Antibody Fv mutants against a nucleotidyltransferase domain

Target, the polymerase beta nucleotidyltransferase domain-containing protein of Lentisphaerae bacterium RIFOXYB12_FULL_65_16: MAVSETAIAKSVEILRRCGATRVVLFGSARTDPRQARDLDLACAGLSPRAFLQTVGQLLDEVEVKVDLIDLSAPTPFSRFIEETGTVIYEQRNAPPRN

Starting Fv and first baseline (heavy chain H: and light chain L:, each numbered sequentially): VH: EVQLQQSGPELVKPGASVKVSCKASGYTFTDYIMYWVKQNHGESLEWIAYILPLRGNTFYNQKFQGKATVTLDKSSSTAFMHLNSLTSEDSAVYYCARFNKYFDFWGQGTLVTVSA VL: QAVVTQESALTTSPGETVTLTCRSSTGAALGLRLANWVQEKPDHLFSGLIGVNSRRVPGVPARFSGSLTGDKAVLTITGAQTEDEAIYFCALNEDPQWVFGGGTKLTVL

Predicted complex (target, then binder):
């Protein structure tokens, strides 16, 4: 069973709508798309509250299991995802603040 | 079948060094972070270091800076941890564990005993 | 430094539901801590049960479930079995690193 391109596109649209500035695909949907059963995504640009709300929307609206990981802090897992994942959406950069 | 096979127990004198190995099999080695974890006296767990296996970048708990050095060999799917200048406080069981979403598989542990 | 607190010991009986808890001293939103649960059986046999707060490791029995309740991560064993007697550690991702709890010794009598 494969994660569909439709499920990926819908997930990205939800994330973009919720304010994510970057979305990264990782896990089995990236490395073995013919076999992937779960959709592993990571995102940047969401507040903690918005992130948790987005998790809820993904659960409600996307027909596959989505694991969403926050890239806001450079944790071991976020570093791993940044190294091995594929960016599938990125908002154009605004000028840096300060 | 996923396995993390660690090297056998070490009994050493203060000031010595040991090198612990962790041989991974049954999965794509570069799909997982490799952690090293210390268990003191069979109770508390504390992370020592981790390796991002694709490029070999290593990261250390500040508490173990200078004590532990971790490396990996992708061709043999083996991670290594070198502990130097051992004291009795280093006597513990040391584990490798892989991580991607969960710490799902752990090595069997390597007992290091530092005895005067 | 963040401290992750677990019950030191719990006793249950076969067939009963038992809950183990895991709290962070920082009180930060647990949804972002990616709670992990691992089981230690004799002798030093560690295996993962739960990650990403609630995702069961493939092959782990369905009686194990993870959730977040208030300020706690919770491991629930629904219908405990004698082989569930073990030490259970939680780990919370406490920026910048994982912090393990002290472990809960579960006795099944």
């Amino acid at each position: 069973m494969a994660v569909s391109e439709t499920a990926i596109a819908k997930s990205v649209e939800i994330l973009r709508r919720c304010g994510a500035t970057r979305v990264v695909l990782f896990g089995s949907a990236r490395t073995d798309p013919r076999q992937a059963r779960d959709l592993d995504l990571a995102c940047a640009g969401l507040s903690p509250r918005a992130f948790l709300q987005t998790v809820g929307q993904l659960l409600d609206e996307v027909e596959v299991k989505v694991d969403l990981i926050d890239l806001s802090a450079p944790t071991p897992f976020s570093r791993f995802i940044e190294e091995t994942g594929t960016v599938i959406y990125e908002q154009r950069n605004a000028p840096p603040r300060n | 079948e996923v396995q993390l096979q660690q090297s056998g127990p070490e009994l050493v004198k203060p000031g010595a060094s040991v090198k612990v190995s962790c041989k991974a099999s049954g999965y794509t080695f570069t799909d997982y972070i490799m952690y090293w974890v210390k268990q003191n006296h069979g109770e508390s767990l504390e992370w020592i270091a981790y390796i991002l296996p694709l490029r070999g970048n290593t990261f250390y708990n500040q508490k173990f800076q200078g004590k532990a050095t971790v490396t990996l060999d992708k061709s043999s799917s083996t991670a290594f941890m070198h502990l130097n200048s051992l004291t009795s406080e280093d006597s513990a069981v040391y584990y490798c564990a892989r991580f991607n979403k969960y710490f799902d598989f752990w090595g069997q542990g390597t007992l290091v005993t530092v005895s005067a | 430094q963040a401290v992750v607190t677990q019950e030191s010991a719990l006793t249950t009986s076969p067939g009963e539901t038992v809950t183990l808890t895991c709290r962070s001293s920082t009180g930060a939103a647990l949804g972002l801590r990616l709670a992990n649960w691992v089981q230690e059986k004799p002798d030093h046999l560690f295996s993962g049960l739960i990650g990403v707060n609630s995702r069961r490791v493939p092959g782990v029995p369905a009686r194990f479930s993870g959730s977040l309740t208030g300020d706690k991560a919770v491991l629930t064993i629904t219908g405990a079995q004698t082989e569930d007697e073990a030490i259970y550690f939680c780990a919370l991702n406490e920026d910048p690193q994982w912090v393990f709890g002290g472990g809960t010794k579960l006795t099944v009598l």

All structures and outcomes here are computed predictions, untested at the bench.

1. With H:L54K/H:F99W/L:P96E, the binder is predicted to rank far below the baseline. In the baseline, H:Leu54 rests against target Glu83 and Thr84, H:Phe99 meets target Phe77, and L:Pro96 grazes target Thr75 and Pro76. The mutant cannot be placed reliably on the target, and no single change can be blamed.

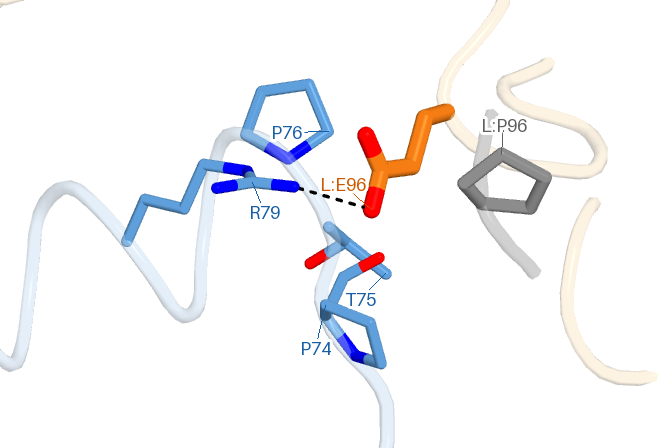
L:P96E near target Pro74, Thr75, Pro76 and Arg79, with the old side chain gray, the new one orange and target residues blue. Dashes in these pictures mark polar contacts in a single prediction; the text counts only contacts that most of the models share.

2. Mutant H:L52A shows a large loss in predicted affinity. H:Leu52, in CDR-H2, lies across Arg79, Phe80 and Glu83 of a target helix. No dependable complex emerges, but alanine is probably too short to cover that surface.

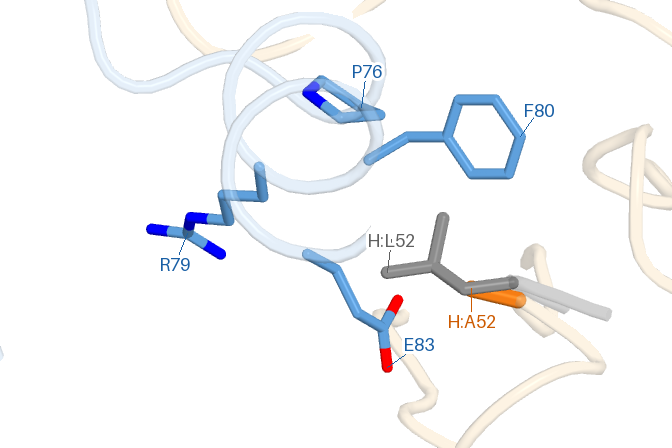
H:L52A beside target Pro76, Arg79, Phe80 and Glu83.

3. The binder carrying H:Y50F is predicted to underperform the baseline by a wide margin. H:Tyr50 sits against target Pro76 and hydrogen-bonds to target Arg79. Phenylalanine lacks only the hydroxyl, which suggests that this bond matters, although the mutant's binding mode is unresolved.

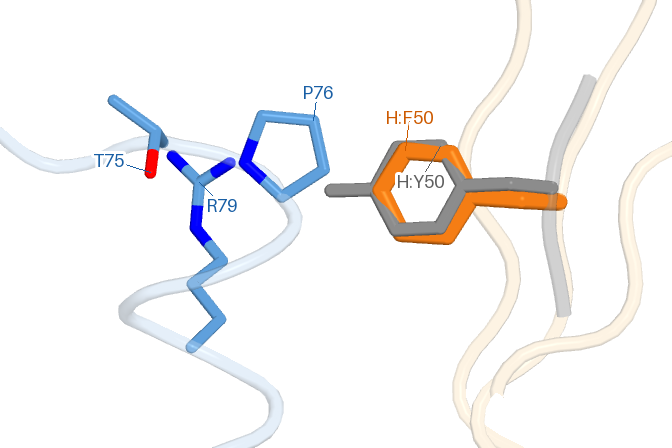
H:Y50F with target Thr75, Pro76 and Arg79.

4. For L:L34R, modelled binding deteriorates sharply versus the baseline. L:Leu34, in CDR-L1, only brushes target Ile69, and the arginine's contacts are uncertain. So slight a contact hardly explains the loss; a long, charged side chain may fit poorly beside this nonpolar patch.

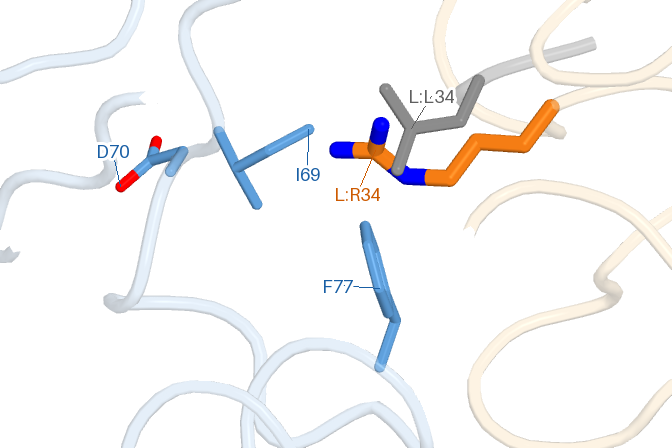
L:L34R near target Ile69, Asp70 and Phe77.

5. Against the target, H:L52V makes for a much worse predicted binder. The model finds no convincing placement. Valine stays hydrophobic but is shorter and branches nearer the backbone, so covering target Arg79, Phe80 and Glu83 seems to depend on leucine's shape.

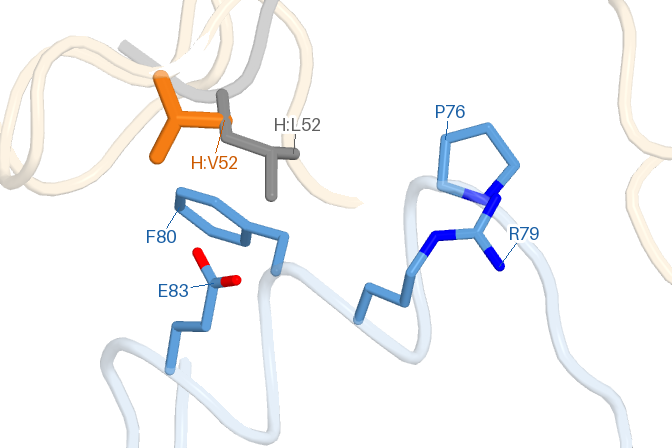
H:L52V beside target Pro76, Arg79, Phe80 and Glu83.

6. Adding H:Y50F/H:F59Q/H:F99V is expected to make binding far weaker. The changes remove the hydroxyl bonded to target Arg79, the ring lying against that same arginine, and the ring touching target Phe77. The new contacts are unresolved. Since H:Y50F is already costly alone, the other two changes cannot be judged.

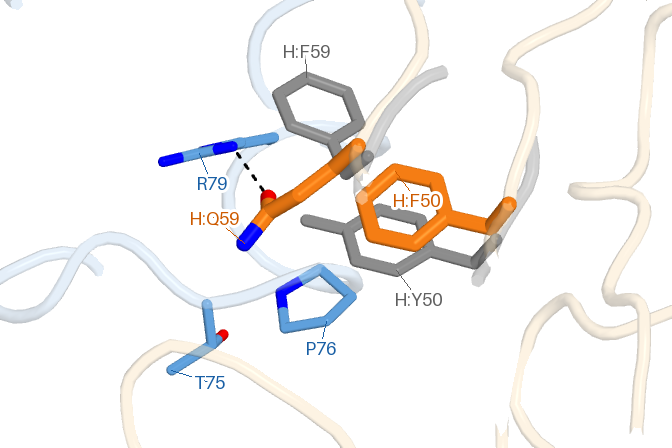
H:Y50F/H:F59Q with target Thr75, Pro76 and Arg79.

7. With H:N57R, the binder is predicted to rank above the baseline. H:Asn57, in CDR-H2, scarcely reaches target Glu83, whereas the longer, positive arginine forms a salt bridge with it. This apparently outweighs both the nearby positive charge of target Arg79 and the loss of a backbone hydrogen bond from H:Arg55 to target Glu83. This mutant becomes the baseline.

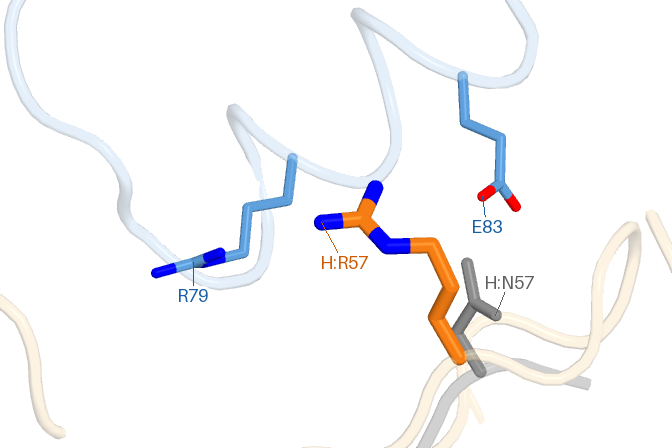
H:N57R with target Arg79 and Glu83.

8. Mutant H:L52K shows a large loss in computed affinity. Lysine could in principle pair with target Glu83, but no trustworthy complex supports that. As with alanine and valine, the likely cost is leucine's close nonpolar fit against target Phe80 and its neighbours.

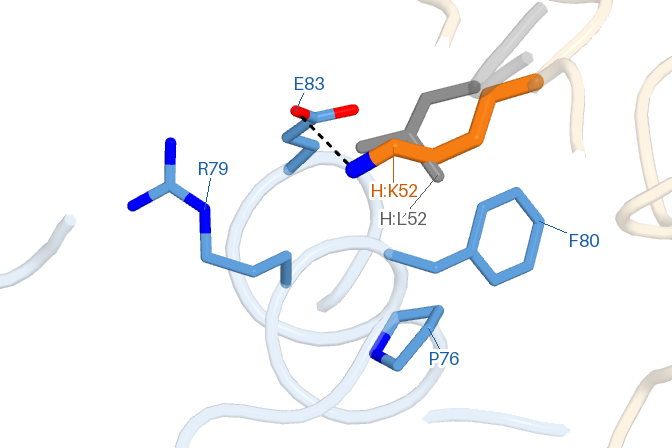
H:L52K beside target Pro76, Arg79, Phe80 and Glu83.

9. The binder carrying L:N93Q outperforms the baseline in predicted binding. Both amides contact target Thr75 from CDR-L3, but in the mutant L:Leu34 also settles against target Ile69. The extra methylene may therefore help indirectly, by adjusting how the light chain sits. The change is carried forward.

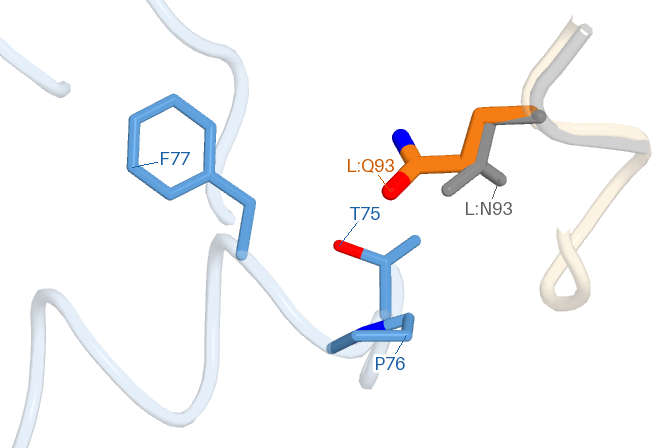
L:N93Q near target Thr75, Pro76 and Phe77.

10. For H:K101R, modelled binding deteriorates versus the baseline. H:Lys101, in CDR-H3, forms salt bridges with target Asp40 and Asp67 and touches target Phe26 and Phe77. Arginine keeps only Asp40 and Phe77 of these. L:Leu32 also leaves target Pro48 and Phe51, and L:Leu34 leaves target Ile69, while L:Leu30 gains target Phe51 and Leu52 and L:Arg55 pairs with target Asp40. With the charge unchanged, the broader guanidinium group probably fits the site less well. Lysine stays.

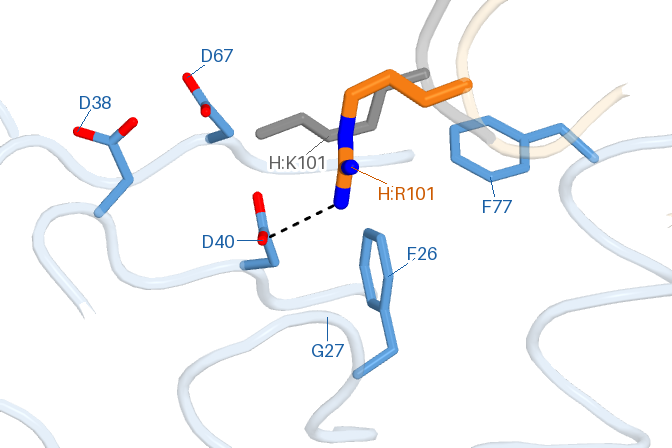
H:K101R among target Phe26, Asp40, Asp67 and Phe77.

11. Against the target, H:N100F/L:G31I/L:Q97H makes for a better predicted binder. H:Asn100 touches only target Phe80, while H:Phe100 also reaches target Phe26, Gly27 and Phe77, joining an aromatic cluster. L:Gly31 skims target Leu52, while L:Ile31 covers Phe51, Leu52 and Val55 on that helix. Neither L:Gln97 nor L:His97 makes lasting contact. Elsewhere, H:Ile33 gains target Phe77 and L:Leu32 gains target Asp70. Burial of more nonpolar surface plausibly explains the gain, though no change is isolated. All three enter the baseline.

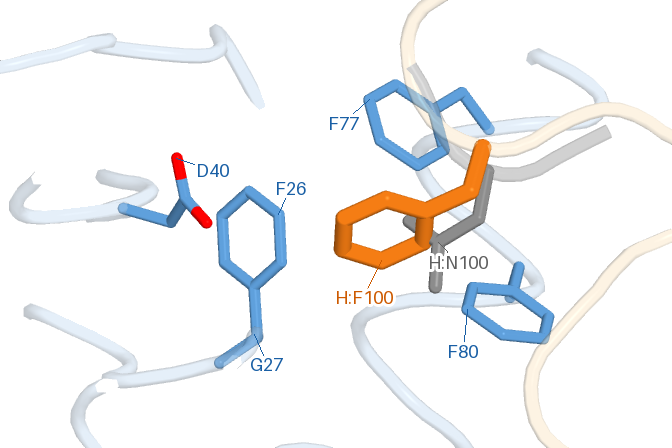
H:N100F among target Phe26, Gly27, Phe77 and Phe80.

12. Adding H:F100I/H:K101N/L:L32D is expected to make binding far weaker. The mutant gives up the ring in the aromatic cluster and the charge paired with target Asp40 and Asp67. It also puts a carboxylate where L:Leu32 meets target Pro48, Phe51 and the similarly acidic Asp70. Any of these could hurt, and the complex is too uncertain to say more.

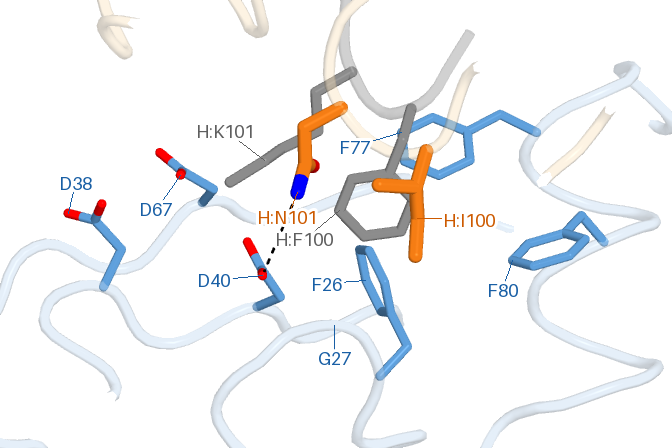
H:F100I/H:K101N with target Phe26, Asp40, Asp67, Phe77 and Phe80.

13. With H:Y50M/H:L52Y/L:V52H, the binder is predicted to rank far below the baseline. H:Met50 keeps target Pro76, which H:Phe59 now also touches, but loses the hydrogen bond to target Arg79. H:Tyr52 trades target Arg79 for Thr84. L:His52 presses on target Asp67 and Ile69, which valine only grazes, and L:Leu32 loses target Pro48 and Asp70. A poorer hold on target Arg79 would agree with the earlier single mutants, but the effects cannot be separated.

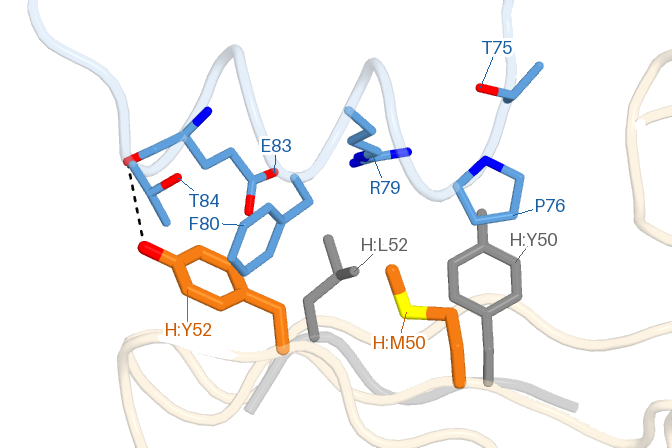
H:Y50M/H:L52Y with target Pro76, Arg79, Phe80, Glu83 and Thr84.

14. Mutant L:D95G/L:W98E shows a gain in predicted affinity. Both CDR-L3 positions remain marginal: L:Asp95 skims target Ala73, L:Gly95 skims target Pro74 to Pro76, and L:Glu98 brushes target Pro76 as the tryptophan does. However, L:Gln93 shifts its packing from target Thr75 to Pro76 and hydrogen-bonds to the backbone of target Phe77. L:Leu34 also gains target Phe77, while H:Tyr35 loses target Pro76. The smaller side chains may let the loop reseat. Both changes are kept.

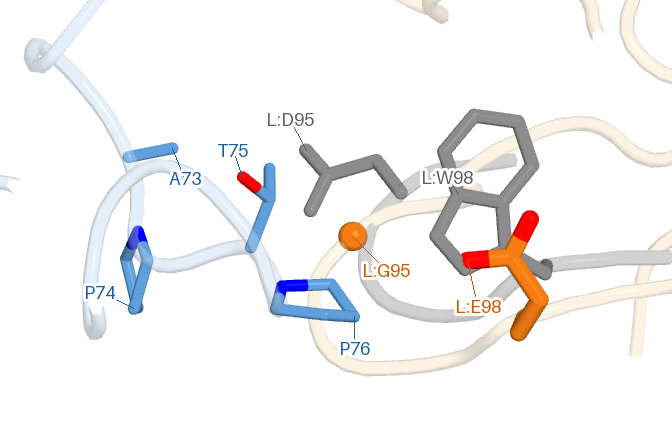
L:D95G/L:W98E near target Ala73, Pro74, Thr75 and Pro76.

15. The binder carrying L:I31W/L:L34M/L:E98L underperforms the baseline in modelled binding. L:Trp31 keeps target Phe51 but exchanges target Val55 for Pro48 and Leu52. L:Met34 retains target Ile69 and Phe77, and L:Leu98 loses a faint contact with target Pro76. L:Gln93 no longer hydrogen-bonds to target Thr75 or the backbone of target Phe77, a plausible cost that cannot be traced to one change. The baseline stands.

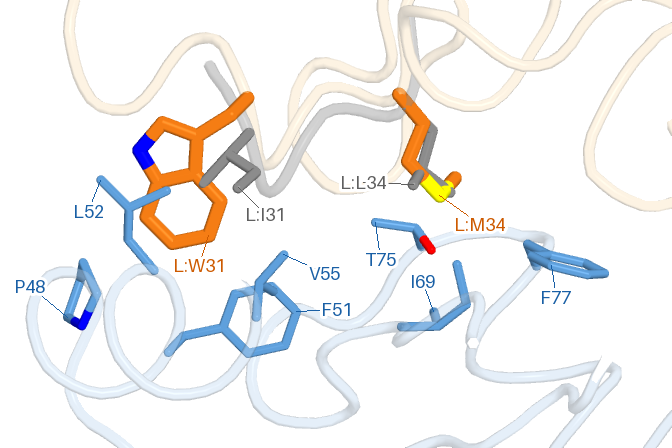
L:I31W/L:L34M with target Pro48, Phe51, Leu52, Val55, Ile69 and Phe77.

16. For H:R57N/H:F100V/L:L32Q, predicted binding deteriorates steeply versus the baseline. H:Asn57 gives up the salt bridge to target Glu83, although H:Leu54 and the H:Arg55 backbone regain contact there. H:Val100 keeps target Phe77 and Phe80 but falls short of target Phe26 and Gly27. L:Gln32 hydrogen-bonds to target Asp70 but leaves target Pro48 and Phe51. H:Ile33 and H:Lys101 also lose packing against target Phe77 and Asp67, respectively. The new polar contacts apparently cannot replace the lost charge pairing and nonpolar cover, and the changes are dropped.

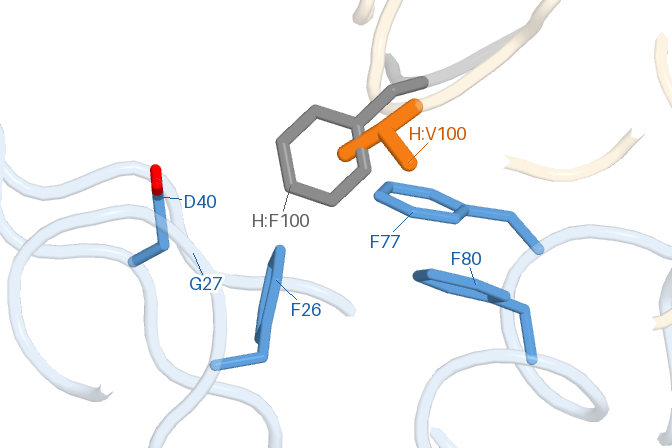
H:F100V near target Phe26, Gly27, Phe77 and Phe80.

The best design is mutant 14, predicted to bind far better than the start. It carries H:N57R/H:N100F/L:G31I/L:N93Q/L:D95G/L:Q97H/L:W98E.

Final sequence: VH: EVQLQQSGPELVKPGASVKVSCKASGYTFTDYIMYWVKQNHGESLEWIAYILPLRGRTFYNQKFQGKATVTLDKSSSTAFMHLNSLTSEDSAVYYCARFFKYFDFWGQGTLVTVSA VL: QAVVTQESALTTSPGETVTLTCRSSTGAALILRLANWVQEKPDHLFSGLIGVNSRRVPGVPARFSGSLTGDKAVLTITGAQTEDEAIYFCALQEGPHEVFGGGTKLTVL

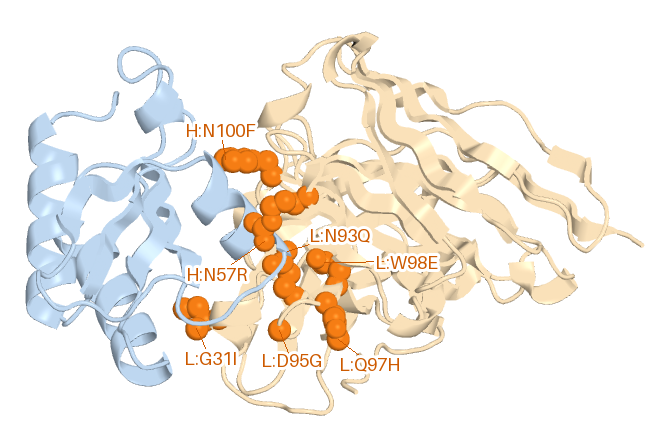
The whole final complex, with the target pale blue, the binder pale orange and side chains that differ from the start as orange spheres.

The predictions favor a binder that covers this target's exposed phenylalanines and meets the surrounding acids with positive charges. Along the target helix from Pro76 to Glu83, they favor the hydroxyl-bearing ring of H:Tyr50, the nonpolar shape of H:Leu52 and the reach and charge of H:Arg57, supported by H:Ile33, H:Phe59 and H:Phe99. H:Lys101 suits target Asp40 and Asp67, while L:Arg55 pairs with target Asp38 and Asp67. L:Gln93 supplies hydrogen bonds at the start of that helix, and L:Leu34 covers target Ile69 and Phe77.

Combined changes also point, less directly, to aromatic H:Phe100 among target Phe26, Phe77 and Phe80, to aliphatic L:Ile31 and L:Leu32 around target Phe51, and to L:Gly95 with L:Glu98. The predictions disfavor shortening or charging H:Leu52, removing the H:Tyr50 hydroxyl, and putting arginine in place of L:Leu34 or H:Lys101.